# Fitting an antibody to a surface of rings and charges

How does an antibody cover a surface where oily side chains lie among charged ones? It must bury the hydrophobic groups while finding partners for any polar groups it takes out of water. This site on a WGR domain-containing protein from Morganellaceae poses that problem across strands, loops and a helix.

The target sequence: MVKQISTHSQEYRGFIIITLPRNATRKITQYHVTLSDGDDSCHSFGKFDALAQATGFIDSLFDKK

The starting antibody Fv: VH: QVQLVQSGAEVKKPGASVKVSCKASGYTYTDTNVNWMRQAPGQGLEWMGWIDLENGGTTYADKFQGRVTFTLDTSISTAYMELSRLRSDDTAVYYCARNGYEVDLPAYWGQGTLVTVSS VL: DVVMTQSPLSLPVTLGQPASISCRSSQSFAKKFRYLLLHWYLQKPGQSPQLLIYLGFKRASGVPDRFSGSGSGTDFTLKISRVEAEDVGVYYCMQTLKLPLTFGQGTKLEIK

Structure prediction before any mutation:
Amino acid sequence: MVKQISTHSQEYRGFIIITLPRNATRKITQYHVTLSDGDDSCHSFGKFDALAQATGFIDSLFDKK
Amino acid sequence: QVQLVQSGAEVKKPGASVKVSCKASGYTYTDTNVNWMRQAPGQGLEWMGWIDLENGGTTYADKFQGRVTFTLDTSISTAYMELSRLRSDDTAVYYCARNGYEVDLPAYWGQGTLVTVSS
Amino acid sequence: DVVMTQSPLSLPVTLGQPASISCRSSQSFAKKFRYLLLHWYLQKPGQSPQLLIYLGFKRASGVPDRFSGSGSGTDFTLKISRVEAEDVGVYYCMQTLKLPLTFGQGTKLEIK
């Protein structure tokens, strides 16, 4: 279950998902999975076309098999 | 299937500039980064920087700041790298590499462009 | 800059035997999930580099399951469970912890 933390950001399993609104180039809303360093820098893990794809990707990072 | 085709080999004299092109086909999404790397003969890989295909924003490794310029021509799906004030130690194979859509790091590489700088 | 140091630099291996390549960083990946920011590329003779392992352990498309990646902190390992002839080439680790992106110096895998 994602937790909304601002207008364009959610938290999920320790990752920050940033909502990227549509614009002239981006024709659909995208979801940017990031990880904050706690000082203004973040690490990008990928952009996804749906929130469920972003959370599914994050879940896959916990698959130890 | 993303394919990146780079321009052909170049021979330059010290002090000149070179402009390498990197044309994408098969996938035209414009919201990823195109990276530029180089590899001197017999040496490892060195990241030069990237250009953001969405907004044209550039990031250059400090070593190349002031000598390298990345540009885009989105009408022909082509990224460019221009390196100026060439020296003999700029002799290398130059690669472009596009980040994957859900793999946000260099995933699709061009074939490489040999640039030889000799007097 | 984060310096990535690979060992060994030359790795002769008998066909069918396992191989292991180490990559050590000058800066720690110990913060939560940072160990995912280490990736592996293979450059076969005469070819461009190709992504092999990303996000620490995930295999790129088409990469066989005999390749695996692991590690944390400053020490990371790529393992090949059974080396095949097509595995010959130079292996590079690459970090996305900090800009500039940096590669290890490479490990040349050869069949002896």

Antibody residues are marked HC (heavy chain) or LC (light chain), and unmarked residues belong to the target. Numbering runs sequentially along each chain. All the complexes are modeled, and every outcome is a prediction rather than a measurement.

## 1. What if HC takes Y to W at position 101 and E to A at 102, and LC takes F to V at 33 and L to I at 37?

Predicted affinity decreases. In the starting design, HC Y101 of CDR-H3 hydrogen-bonds to Q30 and D49, and HC E102 rests against F48. In CDR-L1, LC F33 covers G14, F15, L35 and F62, while LC L37 meets H43 and F45. The variant cannot be placed reliably on the target, so which contacts survive is unknown.

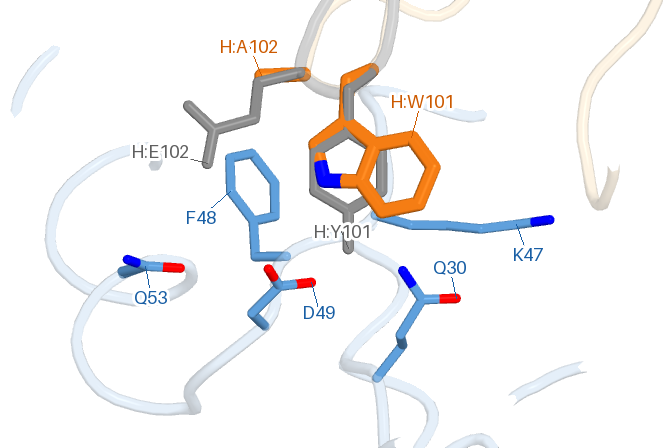
HC Y to W at 101 and E to A at 102, with old side chains in gray, new ones in orange and target residues, including Q30, F48 and D49, in blue. Throughout, dashed lines are the polar contacts of just the one model drawn; the text counts only contacts that most of the models share.

## 2. What comes of HC V to I at position 103, with LC F to N at 33 and R to K at 34?

The combination is predicted to be neutral, and the starting design stays. LC N33 keeps F15 and L35 but lets go of G14 and F62. LC K34 preserves the arginine's salt bridge to D37 and hydrogen-bonds to H43, while losing L35 and the S36 backbone. HC position 103 makes no lasting contact either way. New packing, HC Y101 against K47 and LC L36 against F15, may offset the losses.

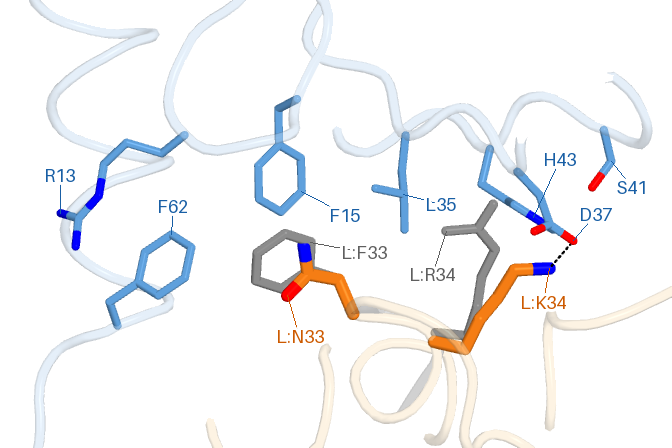
LC F to N at 33 and R to K at 34, near F15, L35, D37 and H43.

## 3. How about HC E to A at position 54, with LC R to A at 34 and L to R at 55?

This variant ranks far worse and yields no dependable complex. Alanines cannot form the salt bridges from HC E54, in CDR-H2, to R26 and from LC R34 to D37. In CDR-L2, LC L55 lies against F45 and F57, probably a poor setting for a charge. Any of these replacements could contribute.

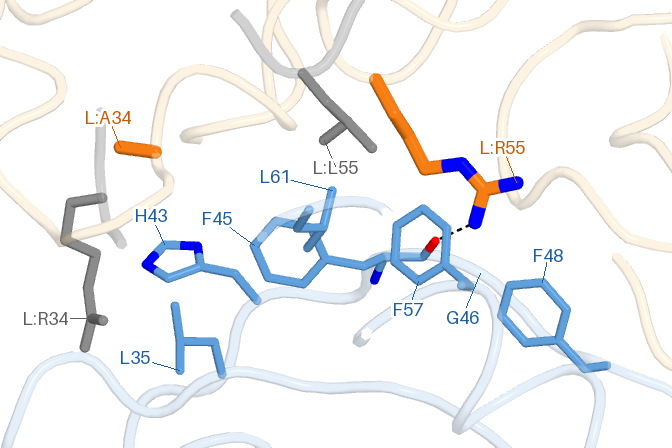
LC L to R at 55 and R to A at 34, with L35, H43, F45 and F57.

## 4. What follows from HC V to I at position 103 and A to L at 107, plus LC R to K at 34?

Predicted affinity increases, and all three replacements enter the best design so far. The contacts do not readily explain it. Neither HC position engages the target, and LC K34 here keeps none of the arginine's contacts. Elsewhere, LC K32 reaches D37 and the S36 backbone, HC Y101 gains packing with K47, and LC F33 loses much of its hydrophobic patch.

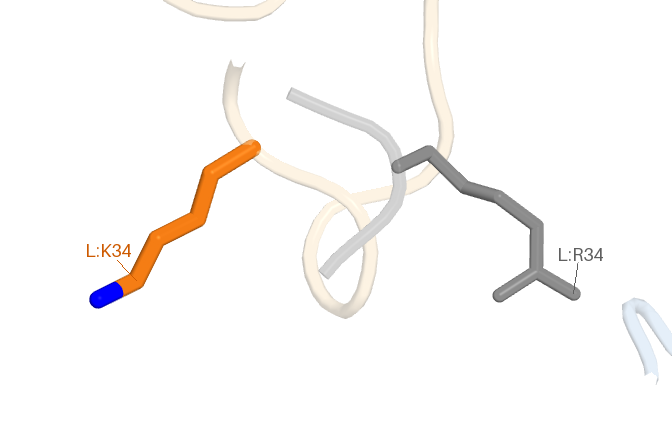
LC R to K at 34, with the old binder laid onto the new pose and no target residue near enough to draw.

## 5. What happens with HC E to W at position 102 and D to L at 104, plus LC K to M at 58?

The set is predicted to be deleterious. HC W102 stays against F48 and adds a hydrogen bond to the K47 backbone. However, HC L104 cannot reproduce the aspartate's hydrogen bond to S44, LC M58 loses the lysine's bond to S60, and HC Y101 loosens its hold on Q30 and K47. These losses may outweigh the contacts that CDR-L1 regains.

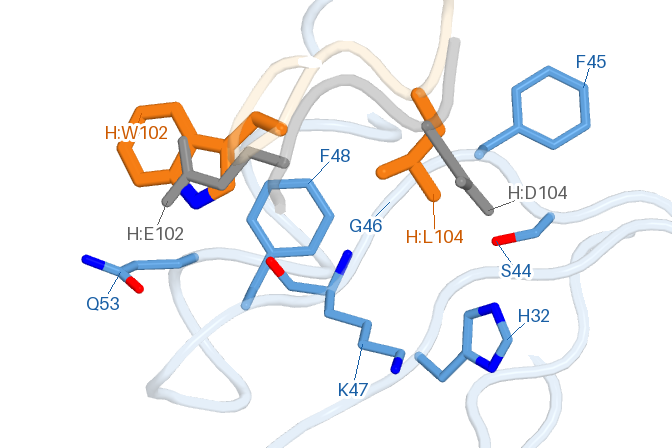
HC E to W at 102 and D to L at 104, beside S44, G46, K47 and F48.

## 6. What about HC D to W at position 31, E to W at 54 and Y to R at 101, with LC L to H at 37?

The variant ranks worse, and its placement is uncertain. It removes the acids that pair with R26 and, in the case of HC D31 in CDR-H1, also with K47. It puts arginine near that same lysine and makes LC position 37 more polar beside F45. A poorer charge match is one plausible cause.

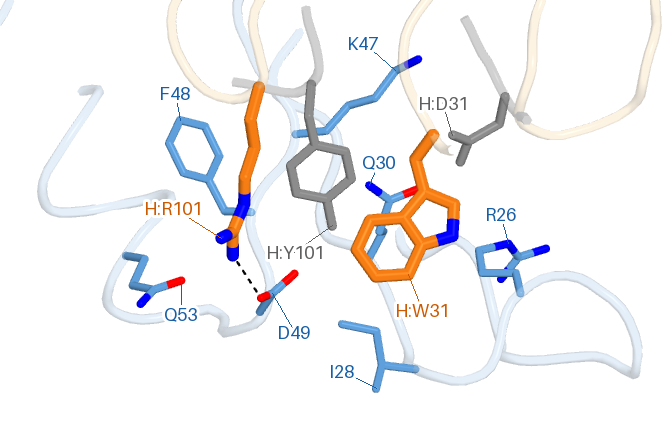
HC Y to R at 101 and D to W at 31, near R26, Q30, K47 and D49.

## 7. How does HC E to F at position 102 fare with LC Y to W at 35 and L to S at 97?

Predicted affinity falls. Beforehand, HC E102 leans on F48, LC Y35 has no stable contact, and LC L97 in CDR-L3 only grazes H43. Without a trustworthy model of the new complex, the cause remains open.

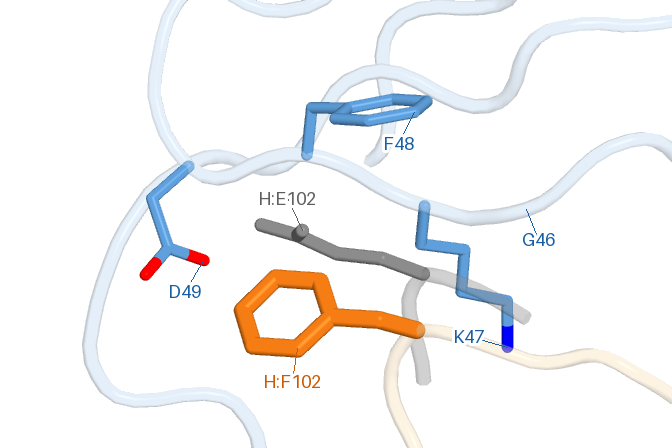
HC E to F at 102, with G46, K47, F48 and D49.

## 8. What does LC L to D at position 36 do alone?

It ranks about the same and is not kept. The leucine's packing against F45 and L61 gives way to a salt bridge with K64. Meanwhile, LC Y35 settles against F15 and L35, and LC K32 leaves S36 and D37. This CDR-L1 position seems able to trade hydrophobic contact for a charge pair.

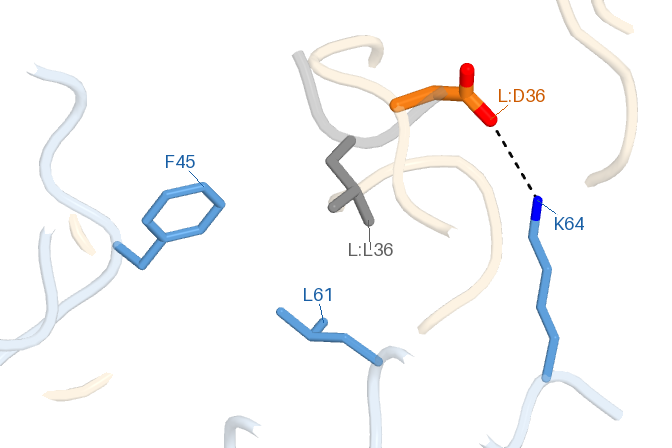
LC L to D at 36, among F45, L61 and K64.

## 9. And LC G to L at position 56?

This replacement is predicted to be beneficial and joins the best design so far. The glycine has no stable contact, and the leucine merely brushes K64. Farther off, LC F33 moves from D37 and H43 back to G14, F15 and F62. The benefit may be indirect, perhaps because leucine restricts the CDR-L2 backbone more than glycine does.

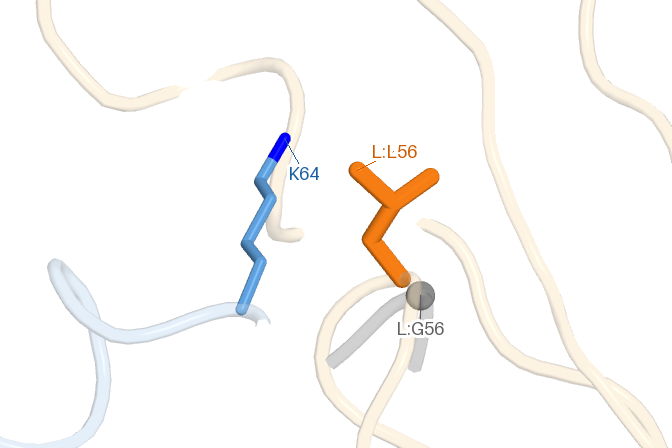
LC G to L at 56, next to K64.

## 10. What if HC takes N to D at position 33, I to V at 103 and L to A at 107, and LC takes K to H at 34?

Predicted affinity decreases sharply. In the best design so far, LC K34 forms a salt bridge with D37, whereas the mostly uncharged histidine offers only a hydrogen bond. HC Y101 also loses its backbone bond to K47. The replaced HC residues have no lasting target contacts, but two undo replacements from variant 4, so the histidine cannot be singled out.

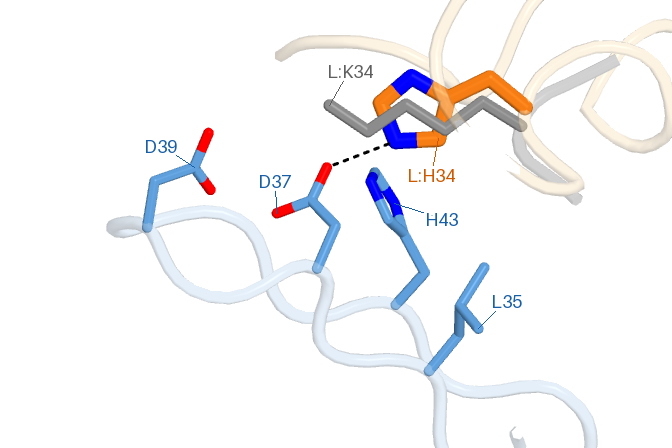
LC K to H at 34, near L35, D37, D39 and H43.

## 11. Where do HC Y to D at position 101 and D to N at 104 lead, with LC A to S at 30 and T to D at 96?

The result ranks far worse. HC Y101 lies against Q30, K47 and F48 and hydrogen-bonds to Q30, D49 and the K47 backbone, while the short aspartate hardly reaches K47. HC N104 keeps the bond to S44, and the LC positions have little or no contact before or after. Losing the tyrosine is the likeliest cause, though it is not tested alone.

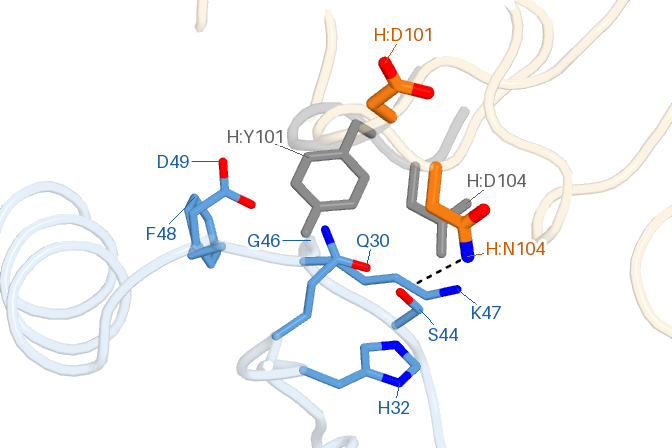
HC Y to D at 101 and D to N at 104, with Q30, S44, K47 and D49.

## 12. What comes of HC T to V at position 32 and V to M at 34, with LC F to N at 33 and A to L at 60?

This variant ranks better, and all four replacements carry forward. Of these positions, only LC 33 steadily touches the target, and its reach shrinks to F15 and L35. Elsewhere, HC Y29 gains a hydrogen bond to D49 and HC D104 pairs backbone to backbone with F45, while HC E54 loses its salt bridge to R26. The other replacements may help by adjusting how the loops sit.

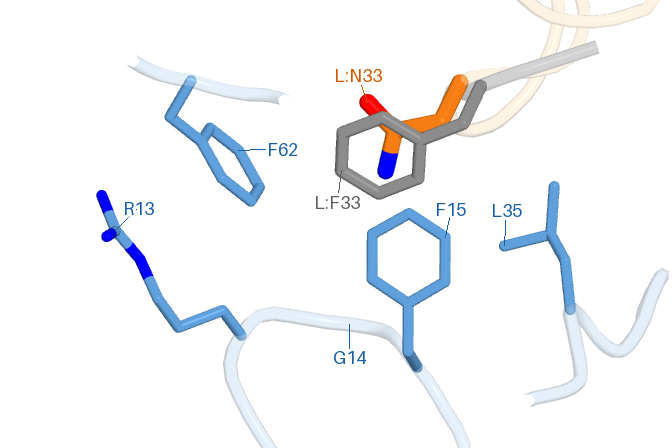
LC F to N at 33, facing G14, F15, L35 and F62.

## 13. How about HC Y to D at position 101 and D to Q at 104, with LC Y to E at 35 and F to Y at 57?

Together they are predicted to be strongly deleterious. HC D101 again fails to reproduce the tyrosine's network, and HC Q104 loses the hydrogen bonds to S44 and F45. LC E35 drops a marginal contact with K64. LC Y57 stays against L61 and K64 and adds a bond to the S60 backbone, apparently too little to compensate.

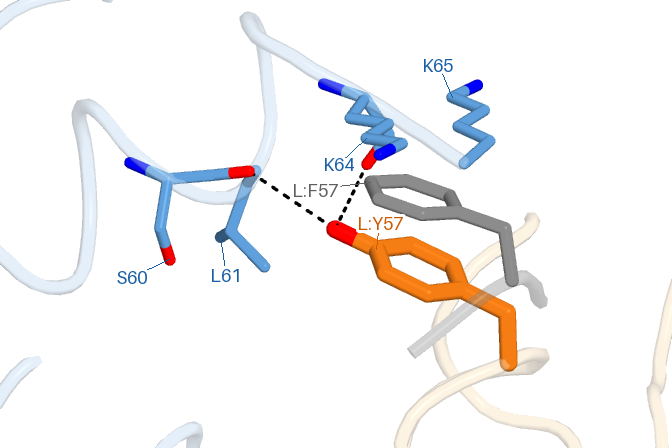
LC F to Y at 57, beside S60, L61, K64 and K65.

## 14. What happens with HC Y to W at position 29, E to K at 54 and D to E at 104, plus LC K to E at 34?

Predicted affinity drops steeply. The charge reversals are natural suspects: HC K54 sits near the positive R26, and LC E34 cannot pair with D37. HC W29 also loses the bond to D49. HC E104 gains a hydrogen bond to H32 and a salt bridge to K47, but gives up the backbone pairing with F45.

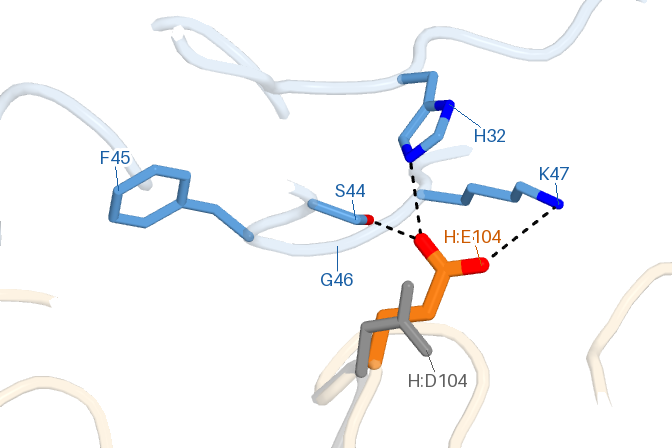
HC D to E at 104, with H32, S44, F45 and K47.

## 15. What do HC Y to N at position 29, D to E at 31 and E to F at 102 do together?

They rank far worse. HC N29 no longer reaches D49, and HC E31 keeps Q30 but loses K47, suggesting that length matters as well as charge. HC F102 meets F48 as the glutamate does, while HC Y101 loses that ring and HC D104 loses its backbone bond to F45.

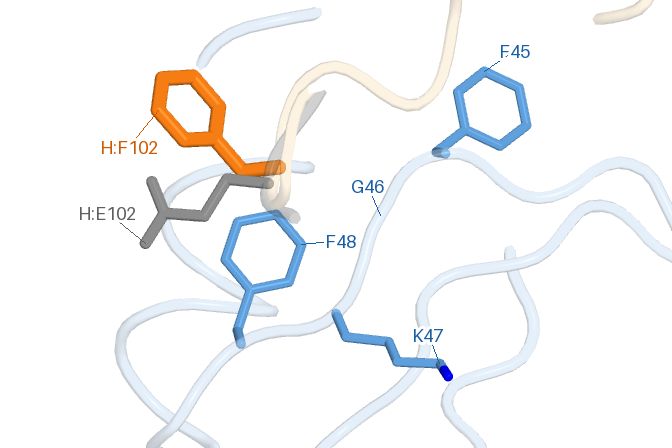
HC E to F at 102, near F45, G46, K47 and F48.

## 16. What is the effect of LC N to F at position 33?

The reversal is predicted to be neutral, so asparagine stays. Phenylalanine recovers G14 and F62, but HC Y101 loses F48 and D49, and LC T96 loses its backbone bond to H43. This suggests that the gain in variant 12 comes from among its other three replacements.

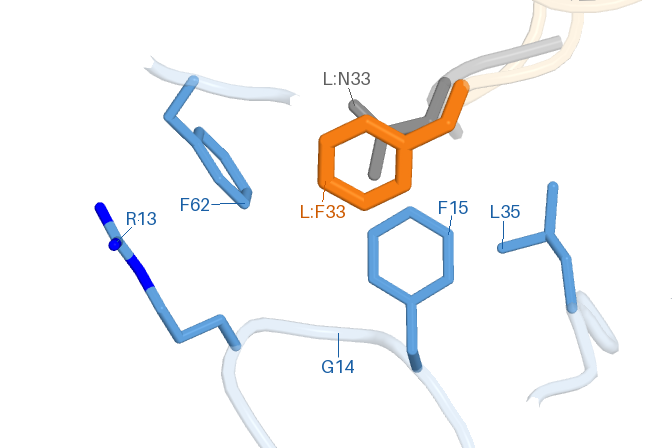
LC N to F at 33, against G14, F15, L35 and F62.

## What does this target want from a binder?

Variant 12 is the best overall, ranking far better than the start, with a moderately confident modeled interface. Its HC carries T to V at 32, V to M at 34, V to I at 103 and A to L at 107. Its LC carries F to N at 33, R to K at 34, G to L at 56 and A to L at 60.

Its sequence: VH: QVQLVQSGAEVKKPGASVKVSCKASGYTYTDVNMNWMRQAPGQGLEWMGWIDLENGGTTYADKFQGRVTFTLDTSISTAYMELSRLRSDDTAVYYCARNGYEIDLPLYWGQGTLVTVSS VL: DVVMTQSPLSLPVTLGQPASISCRSSQSFAKKNKYLLLHWYLQKPGQSPQLLIYLLFKRLSGVPDRFSGSGSGTDFTLKISRVEAEDVGVYYCMQTLKLPLTFGQGTKLEIK

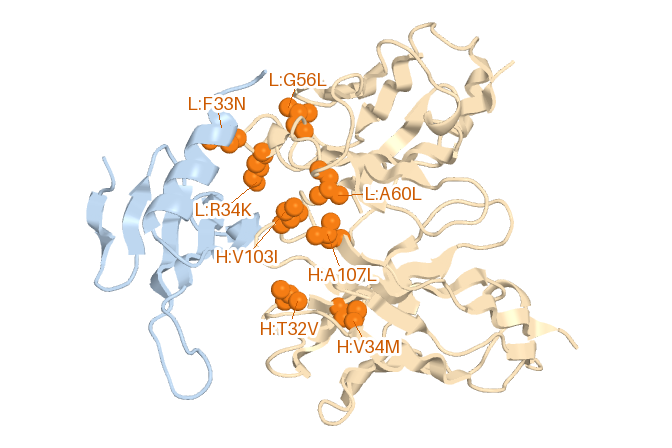
The final complex, with the target in pale blue, the binder in pale orange and side chains that differ from the start as orange spheres.

The predictions favor a heavy chain rich in polar contacts: tyrosine at HC 101 spanning Q30 and K47 to D49, tyrosine at HC 29 for D49, and short acids at HC 31 and 104 for K47 and S44. They favor a light chain with a positive charge at LC 34 for D37, and hydrophobic residues at LC 37, 55 and 57 over F45 and the helix. LC 33 accepts phenylalanine or asparagine, and LC 36 leucine or aspartate.

Every predicted gain includes larger or more hydrophobic residues at positions with little direct contact, although only LC L56 is isolated. The predictions disfavor variants that replace HC Y101, E102 or D104, remove the positive charge at LC 34, or put a positive charge at HC 54 or LC 55. These warnings come from combined replacements, so each is less certain on its own.